Side-chain changes in a nanobody designed against ribosomal protein uL24c

The target is large ribosomal subunit protein uL24c from Pyropia yezoensis.

Target sequence: MKGPSKTTKNNTKIKLKKGDLVQVISGSDKTKTGEIIAIIYKTNKVIVKGINLKVKHKKPQQEGETGEIIKFEAPIHTSNVMLFSEQNNIASRSSVIINDKGQKIRKLKKTGELIK

Starting nanobody, numbered sequentially along the chain: QVQLVESGGGLVQAGGSLRLSCAVSGRTSSILSAGWFRQAPGKEREFVATIFWVDGDALYADSVKGRFTISRDTAKNMVFLQMNSLKIEDTALYYCAVSDVYSLEYYDRPAFYDYWGQGTQVTVSS

Predicted starting complex, target first:
Amino acid sequence: MKGPSKTTKNNTKIKLKKGDLVQVISGSDKTKTGEIIAIIYKTNKVIVKGINLKVKHKKPQQEGETGEIIKFEAPIHTSNVMLFSEQNNIASRSSVIINDKGQKIRKLKKTGELIK
Amino acid sequence: QVQLVESGGGLVQAGGSLRLSCAVSGRTSSILSAGWFRQAPGKEREFVATIFWVDGDALYADSVKGRFTISRDTAKNMVFLQMNSLKIEDTALYYCAVSDVYSLEYYDRPAFYDYWGQGTQVTVSS
């Protein structure tokens, strides 16, 4: 037996969750805020409502039909966002703590604010 | 690039059940949405259900809510449609479709989906 008994640190740990309010910290949407509506664990990306808006032009499928323009939020890398405290109007990183009920919760480092 | 093959259609009596399957192959790593549409003769394609790939949340047309369930298996790249309490008006050619886009606004439009299967026939008899 040669492998240590270790907590497998085999993936990027995403502390963000669907529904979190985040602020964009880099790029063309810098300073904007929005809710996370999807998390893509494979590529370490999130989809944030109102952020990284793109358009997709769809050609008509049959003669006589009109094309469509589809507007959507494209994924952005989690390194480009931080949790945002509306109460304190500031973006912050977080740490995980355990509450009195043994549940893991997140604590904003800059404000001490607890979020689920 | 992405190929979809539906199966599981057939003839069933009203009130019965069928389970449709859709095998998705090719460049599947970018898929964010999968859906089922249906088309009866002389009608436009009608939205049935969509599932979002990363979290499994599902949305349904009002006409099938409570009777149909969409699901997916991300390891096998499969999409399913469990159809219960089938009605004669459910008779149609059922298409599986996928998109590399996530949207709560456009999920029910055929134009939202980039790749389509050839369809599997469901016929509901009285």

All structures and binding outcomes here are predicted from models of the two proteins together, not measured.

The first variant changes binder arginine 109 to tyrosine. Arg109, in the CDR3 loop, forms a salt bridge with target Glu68. The modelled interaction becomes much weaker, and the starting design remains the current lead. No reliable bound position emerges. Tyrosine lacks arginine's positive charge, so losing the pairing with Glu68 is the likely cause.

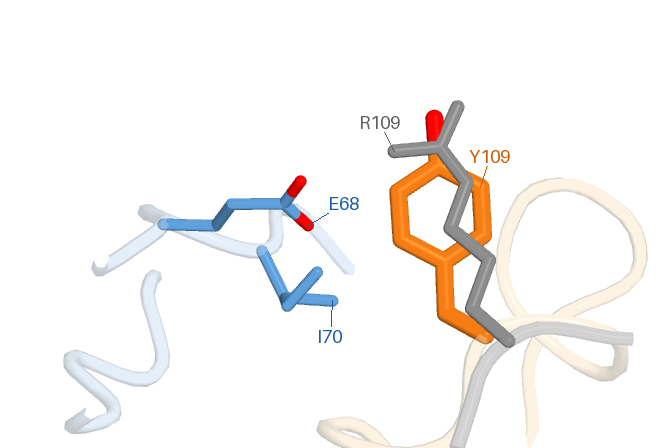
Binder arginine 109 to tyrosine near target Glu68 and Ile70, with the old side chain gray, the new one orange and target residues blue. Dashes in these pictures mark polar contacts in a single prediction; the discussion ignores those that don't recur across predictions.

The next variant changes valine 54 to leucine in CDR2 and aspartate 114 to arginine in CDR3. Val54 rests against target Ile40, while Asp114 pairs with target Lys56 and Lys58. The result is a much weaker modelled interaction, with no dependable placement. Arginine would put a positive charge beside the lysines, a plausible cause, although this variant cannot separate the changes.

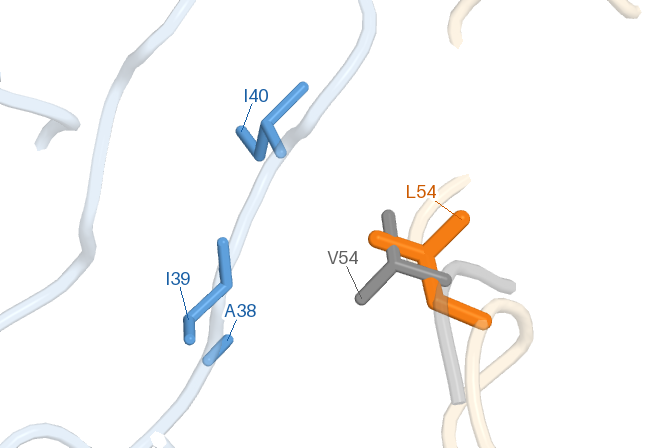
Binder valine 54 to leucine near target Ala38, Ile39 and Ile40.

Leucine 32 to lysine, in CDR1, is combined with valine 101 to leucine, in CDR3. Leu32 contacts target Ile40, and Val101 lies against target Lys56 and Phe72. The modelled interaction weakens sharply. The nanobody's position becomes uncertain, perhaps because lysine brings charge to a nonpolar contact or because leucine crowds the valine's site.

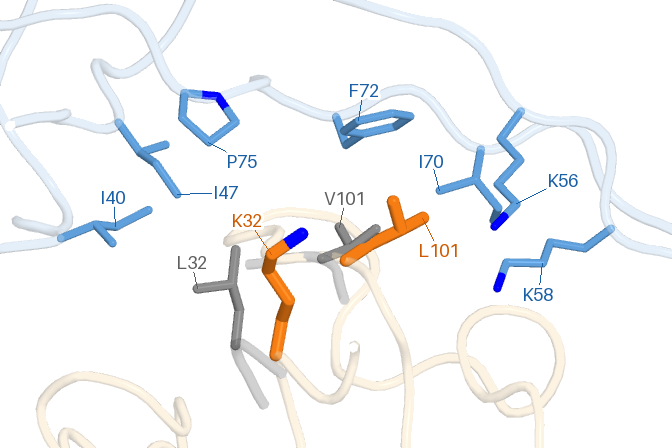
Binder leucine 32 to lysine and valine 101 to leucine near target Ile40, Lys56 and Phe72.

Another variant changes aspartate 100 to tryptophan and tyrosine 106 to alanine, both in CDR3. Asp100 forms a salt bridge with target Lys56, and Tyr106 covers target Ile70 and Lys71. The modelled interaction is essentially unchanged, and the current lead stays. Trp100 finds no lasting partner, and Ala106 only grazes the tyrosine's neighbors. New contacts may compensate: binder Phe52, Ser103 and Leu104 meet target Ala38, Phe72 and Ile37, respectively.

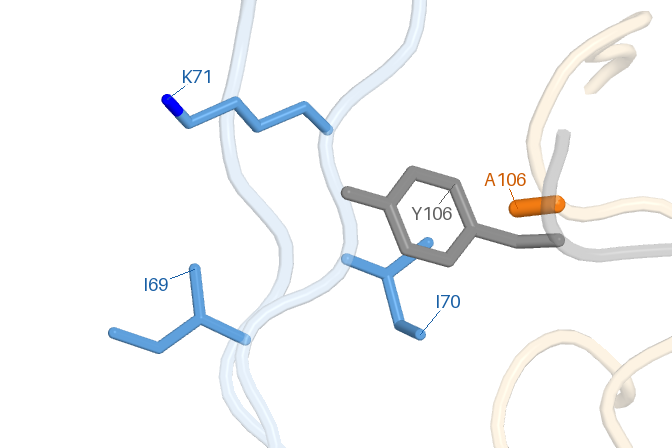
Binder tyrosine 106 to alanine near target Ile69, Ile70 and Lys71.

Aspartate 100 to tyrosine is paired with aspartate 114 to asparagine. Both aspartates engage target Lys56, and Asp114 also reaches Lys58. Here the modelled interaction gets weaker. Tyr100 makes no consistent contact, Asn114 only brushes Lys56, and the nanobody shifts. Contacts gained with target Ile37, Ala38 and Ile70 apparently cannot offset removing both negative charges from beside the lysines.

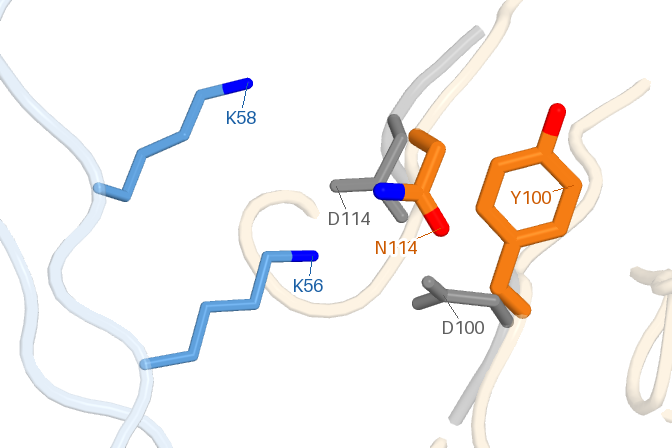
Binder aspartate 100 to tyrosine and aspartate 114 to asparagine near target Lys56 and Lys58.

Elsewhere in CDR3, tyrosine 102 to tryptophan comes with phenylalanine 112 to methionine. Tyr102 sits against target Ile37, Ala38 and Ile47, while Phe112 lightly touches target Lys58 and Ile70. The modelled interaction gets stronger, and this variant becomes the current lead. Trp102 contacts Ile47, binder Phe52 meets Ala38, and the backbone of Met112 hydrogen-bonds to target Lys56. A large ring suits the nonpolar patch, and flexible methionine may let the loop settle closer, but neither change can be credited alone.

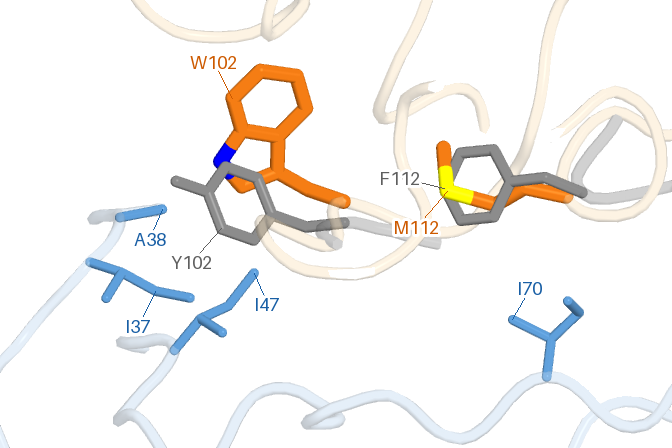
Binder tyrosine 102 to tryptophan and phenylalanine 112 to methionine near target Ile37, Ala38, Ile47 and Ile70.

The following variant changes only glutamate 105 to aspartate. Glu105, in CDR3, has no persistent contact with the target. A stronger modelled interaction results, so Asp105 joins Trp102 and Met112 in the current lead. Asp105 forms a salt bridge with target Lys49. Being one carbon shorter probably positions the charge better, enough to outweigh the nearby negative charge of target Glu73.

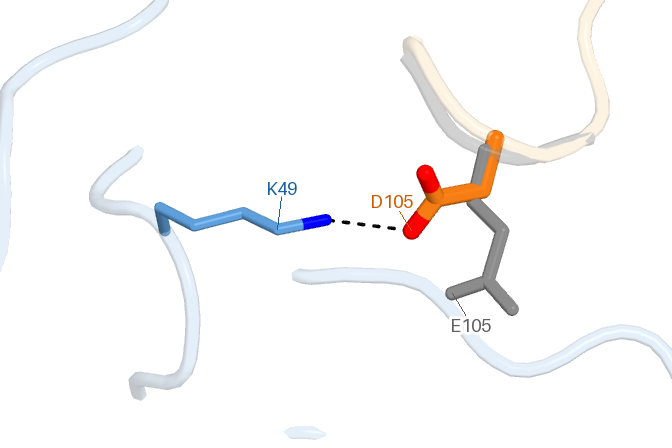
Binder glutamate 105 to aspartate near target Lys49.

Phenylalanine 52 to proline, in CDR2, accompanies tryptophan 102 to lysine. These rings contact target Ala38 and Ile47, respectively. The modelled interaction is far weaker, and no trustworthy complex emerges. Proline may distort the backbone, while lysine replaces a broad nonpolar face with a charged chain. Either could be responsible.

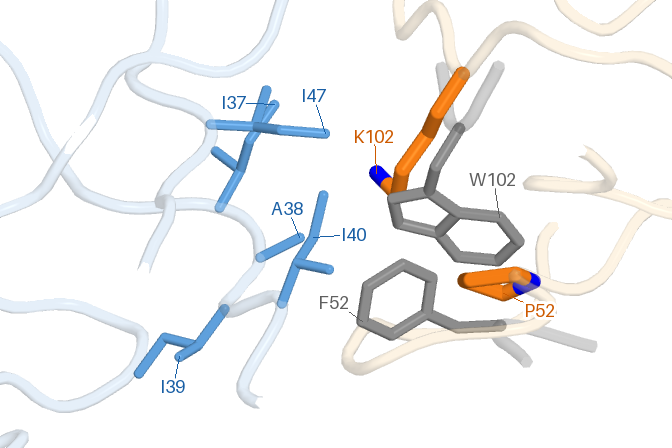
Binder phenylalanine 52 to proline and tryptophan 102 to lysine near target Ile37, Ala38, Ile40 and Ile47.

Next come leucine 104 to methionine and aspartate 105 to tyrosine. Leu104 rests on target Ile37, and Asp105 pairs with target Lys49 near Glu73. Together they make the modelled interaction much weaker. Met104 scarcely reaches Ile37, and Tyr105 lies against Glu73 and hydrogen-bonds to it. Binder Phe52 and Ser103 gain contacts, but Leu32 leaves target Ile40, and Ser99 and Val101 leave target Lys56. The lost salt bridge and this rearrangement may both contribute.

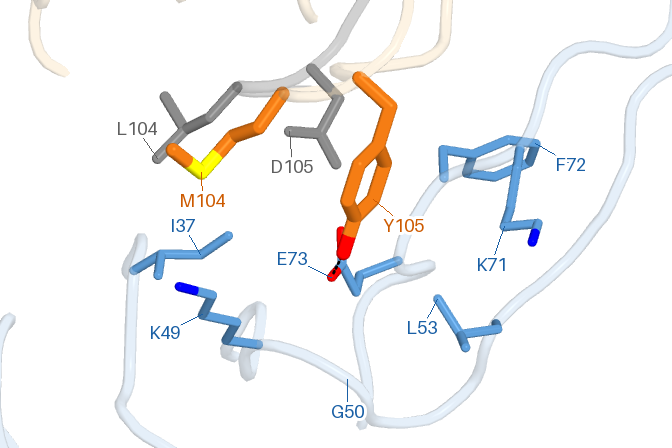
Binder leucine 104 to methionine and aspartate 105 to tyrosine near target Ile37, Lys49 and Glu73.

Valine 54 to leucine is now made alone, at the contact with target Ile40. The modelled interaction stays about as strong, and the change is not kept. Leu54 still touches Ile40. Binder Asp114 regains target Lys58, while Trp102 loses target Ile47 and Met112 loses its bond to target Lys56. This tolerance suggests that Arg114 caused the earlier decline, although that variant came from a different lead.

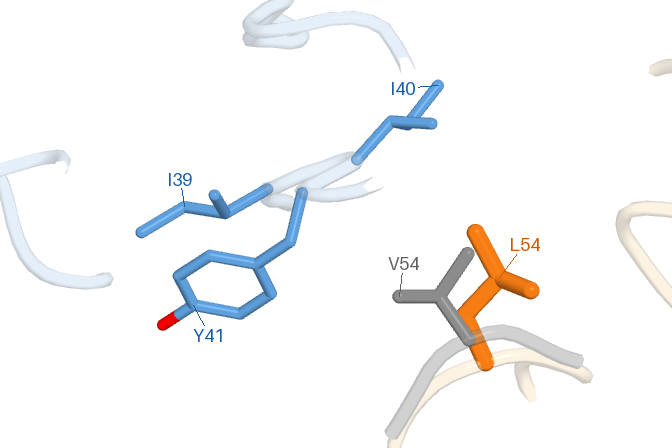
Binder valine 54 to leucine near target Ile39, Ile40 and Tyr41.

Aspartate 105 to tryptophan replaces the binder residue paired with target Lys49. The modelled interaction weakens greatly. Trp105 lies along target Lys71 and Glu73 and hydrogen-bonds to Glu73. Binder Ser103 gains target Phe72, while Ser99 loses its bond to target Lys56. As with tyrosine, an aromatic ring seems a poor substitute for a short acid that reaches Lys49.

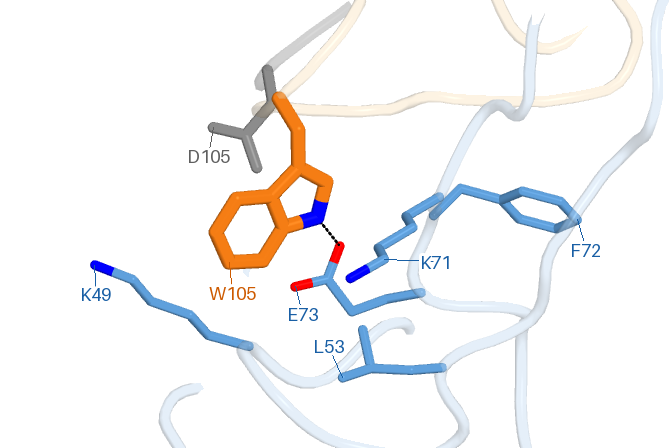
Binder aspartate 105 to tryptophan near target Lys49, Lys71 and Glu73.

A further variant changes valine 101 to phenylalanine and alanine 111 to asparagine. Val101 contacts target Lys56 and Phe72, and Ala111, also in CDR3, fits against target Lys58, Glu68 and Ile70. The modelled interaction comes out much weaker. Phe101 adds Ile70, Asn111 hydrogen-bonds to Glu68 and through its backbone to Lys58, and binder Asp114 pairs with Lys58. These gains do not explain the result. Larger side chains may displace the loop, since binder Ser99 and Met112 lose their bonds to Lys56.

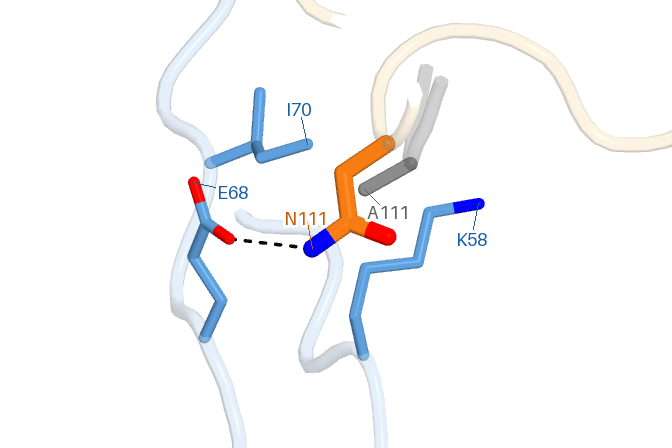
Binder alanine 111 to asparagine near target Lys58, Glu68 and Ile70.

Leucine 32 to serine is tested with serine 103 to arginine. Leu32 touches target Ile40, while Ser103 just skims target Lys71 and Phe72. A far weaker modelled interaction follows, without a credible bound position. Serine offers little nonpolar surface, and arginine adds bulk and positive charge near Lys71, so both changes are suspect.

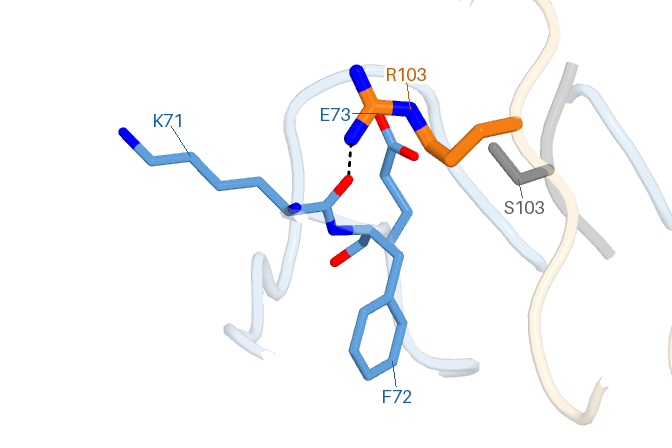
Binder serine 103 to arginine near target Lys71, Phe72 and Glu73.

Serine 99 to isoleucine and leucine 104 to serine are made together in CDR3. Ser99 hydrogen-bonds to target Lys56, and Leu104 contacts target Ile37. The modelled interaction gets weaker. Ile99 leans on Lys56, and Ser104 hydrogen-bonds to target Glu73 instead of covering Ile37. Binder Phe52 and Ser103 gain contacts, but Met112 loses its bond to Lys56. Each change may put the less suitable chemistry beside the original partner.

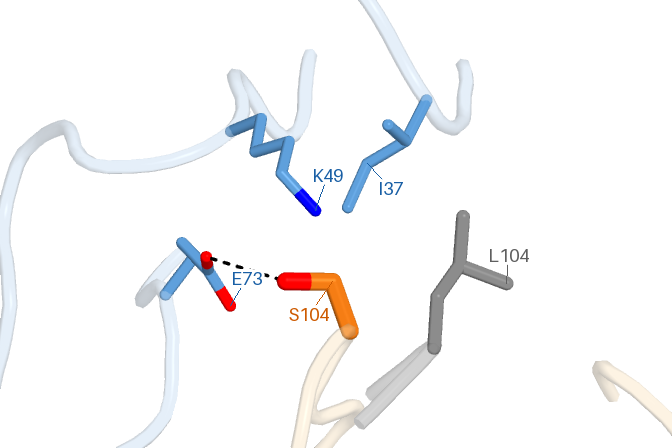
Binder leucine 104 to serine near target Ile37, Lys49 and Glu73.

Another pairing is leucine 32 to methionine with tyrosine 106 to phenylalanine. Leu32 meets target Ile40, and Tyr106 meets target Ile70 and Lys71. With these changes, the modelled interaction weakens. Phe106 keeps the tyrosine's contacts, but Met32 only grazes target Ile40 and Ile47. Binder Phe52 replaces Trp102 against Ile47, and Ser103 bonds to the Lys71 backbone. A looser fit around Ile40 is one possible explanation.

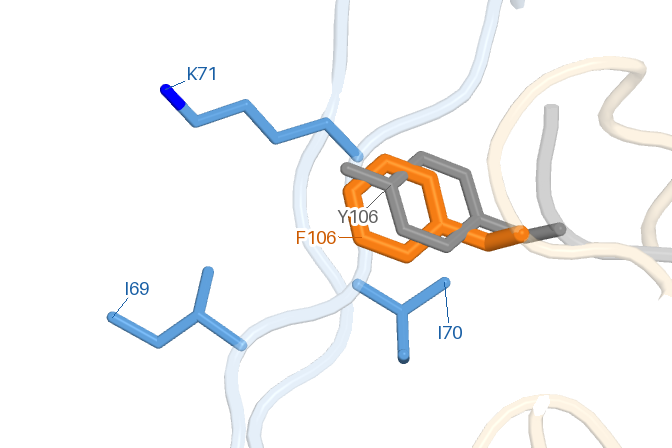
Binder tyrosine 106 to phenylalanine near target Ile69, Ile70 and Lys71.

Valine 54 to isoleucine is combined with aspartate 114 to glutamine. Val54 contacts target Ile40, and Asp114 forms a salt bridge with target Lys56. The outcome is a weaker modelled interaction. Ile54 only brushes target Ile39 and Tyr41, and Gln114 hardly reaches Lys56 and Lys58. Binder Ser99, Val101 and Met112 also lose Lys56, suggesting that the acid helps hold the loop there, though Ile54 may share responsibility.

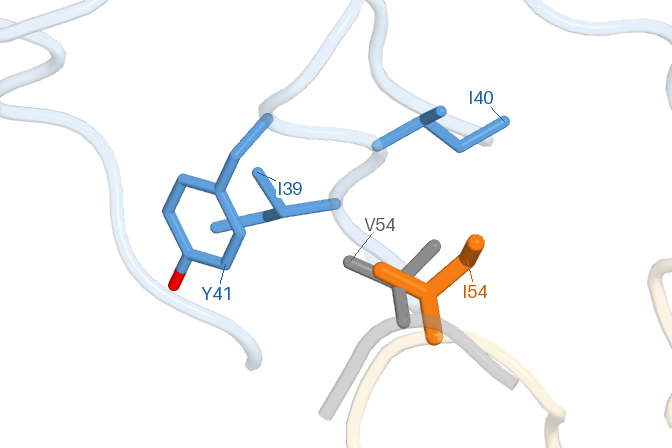
Binder valine 54 to isoleucine near target Ile39, Ile40 and Tyr41.

Phenylalanine 52 to leucine comes with tyrosine 106 to glutamate. Phe52 rests on target Ala38, and Tyr106 on target Ile70 and Lys71. The modelled interaction grows stronger, making this the current lead. Leu52 keeps Ala38, while Glu106 lies against Ile70 and hydrogen-bonds to the Lys71 backbone. Binder Ser103 also bonds to that backbone and touches target Phe72, and Arg109 bonds to the backbone of target Ile69. This closer fit along the strand may outweigh the contacts that binder Ser99 and Met112 lose with target Lys56, and Trp102 with target Ile47. The separate effects of the changes are unknown.

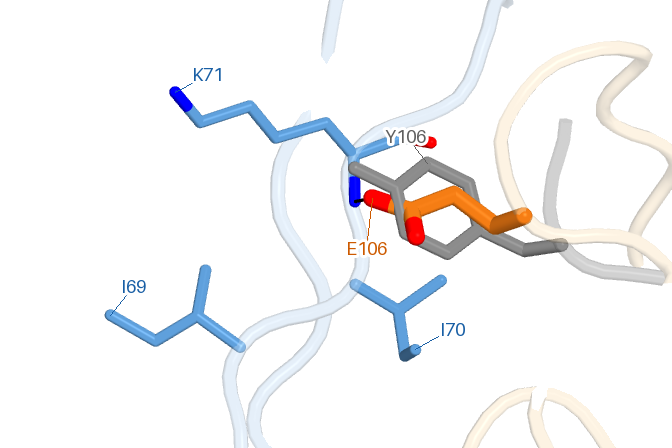
Binder tyrosine 106 to glutamate near target Ile69, Ile70 and Lys71.

This variant is the best overall, carrying Leu52, Trp102, Asp105, Glu106 and Met112. Its modelled interaction is much stronger than the starting design's, and its interface is predicted with confidence.

Final sequence: QVQLVESGGGLVQAGGSLRLSCAVSGRTSSILSAGWFRQAPGKEREFVATILWVDGDALYADSVKGRFTISRDTAKNMVFLQMNSLKIEDTALYYCAVSDVWSLDEYDRPAMYDYWGQGTQVTVSS

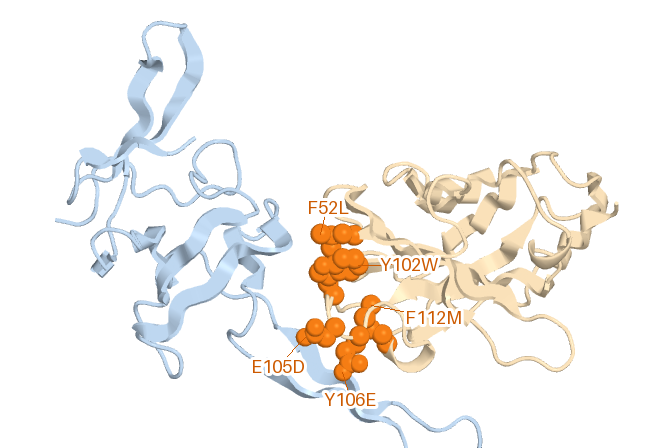
The final complex, with the target pale blue, the binder pale orange and side chains that differ from the start as orange spheres.

The predictions favor a binder that matches this target's charges, mainly through CDR3. Single changes give the clearest support to binder Asp105 opposite target Lys49 and binder Arg109 opposite target Glu68. Paired changes support keeping Asp114 beside target Lys56 and Lys58, while Asp100, which also pairs with Lys56, appears more dispensable. In CDR2, Asp55 and Asp57 pair with target Lys18, though neither is varied.

Between these charges, the models favor nonpolar side chains of fitting size: binder Leu52 on target Ala38, Trp102 and Leu104 on target Ile37, Val101 on target Phe72, and Ala111 and Met112 on target Ile70. Binder Ser103, Glu106 and Arg109 supply hydrogen bonds to the target backbone at Lys71 and Ile69. The predictions argue against aromatic rings at binder positions 105 and 109. Less conclusively, because the changes come in pairs, they also disfavor losing the acid at 114, replacing Leu32, enlarging 101 or 111, placing proline at 52, or adding positive charge at 102 or 103.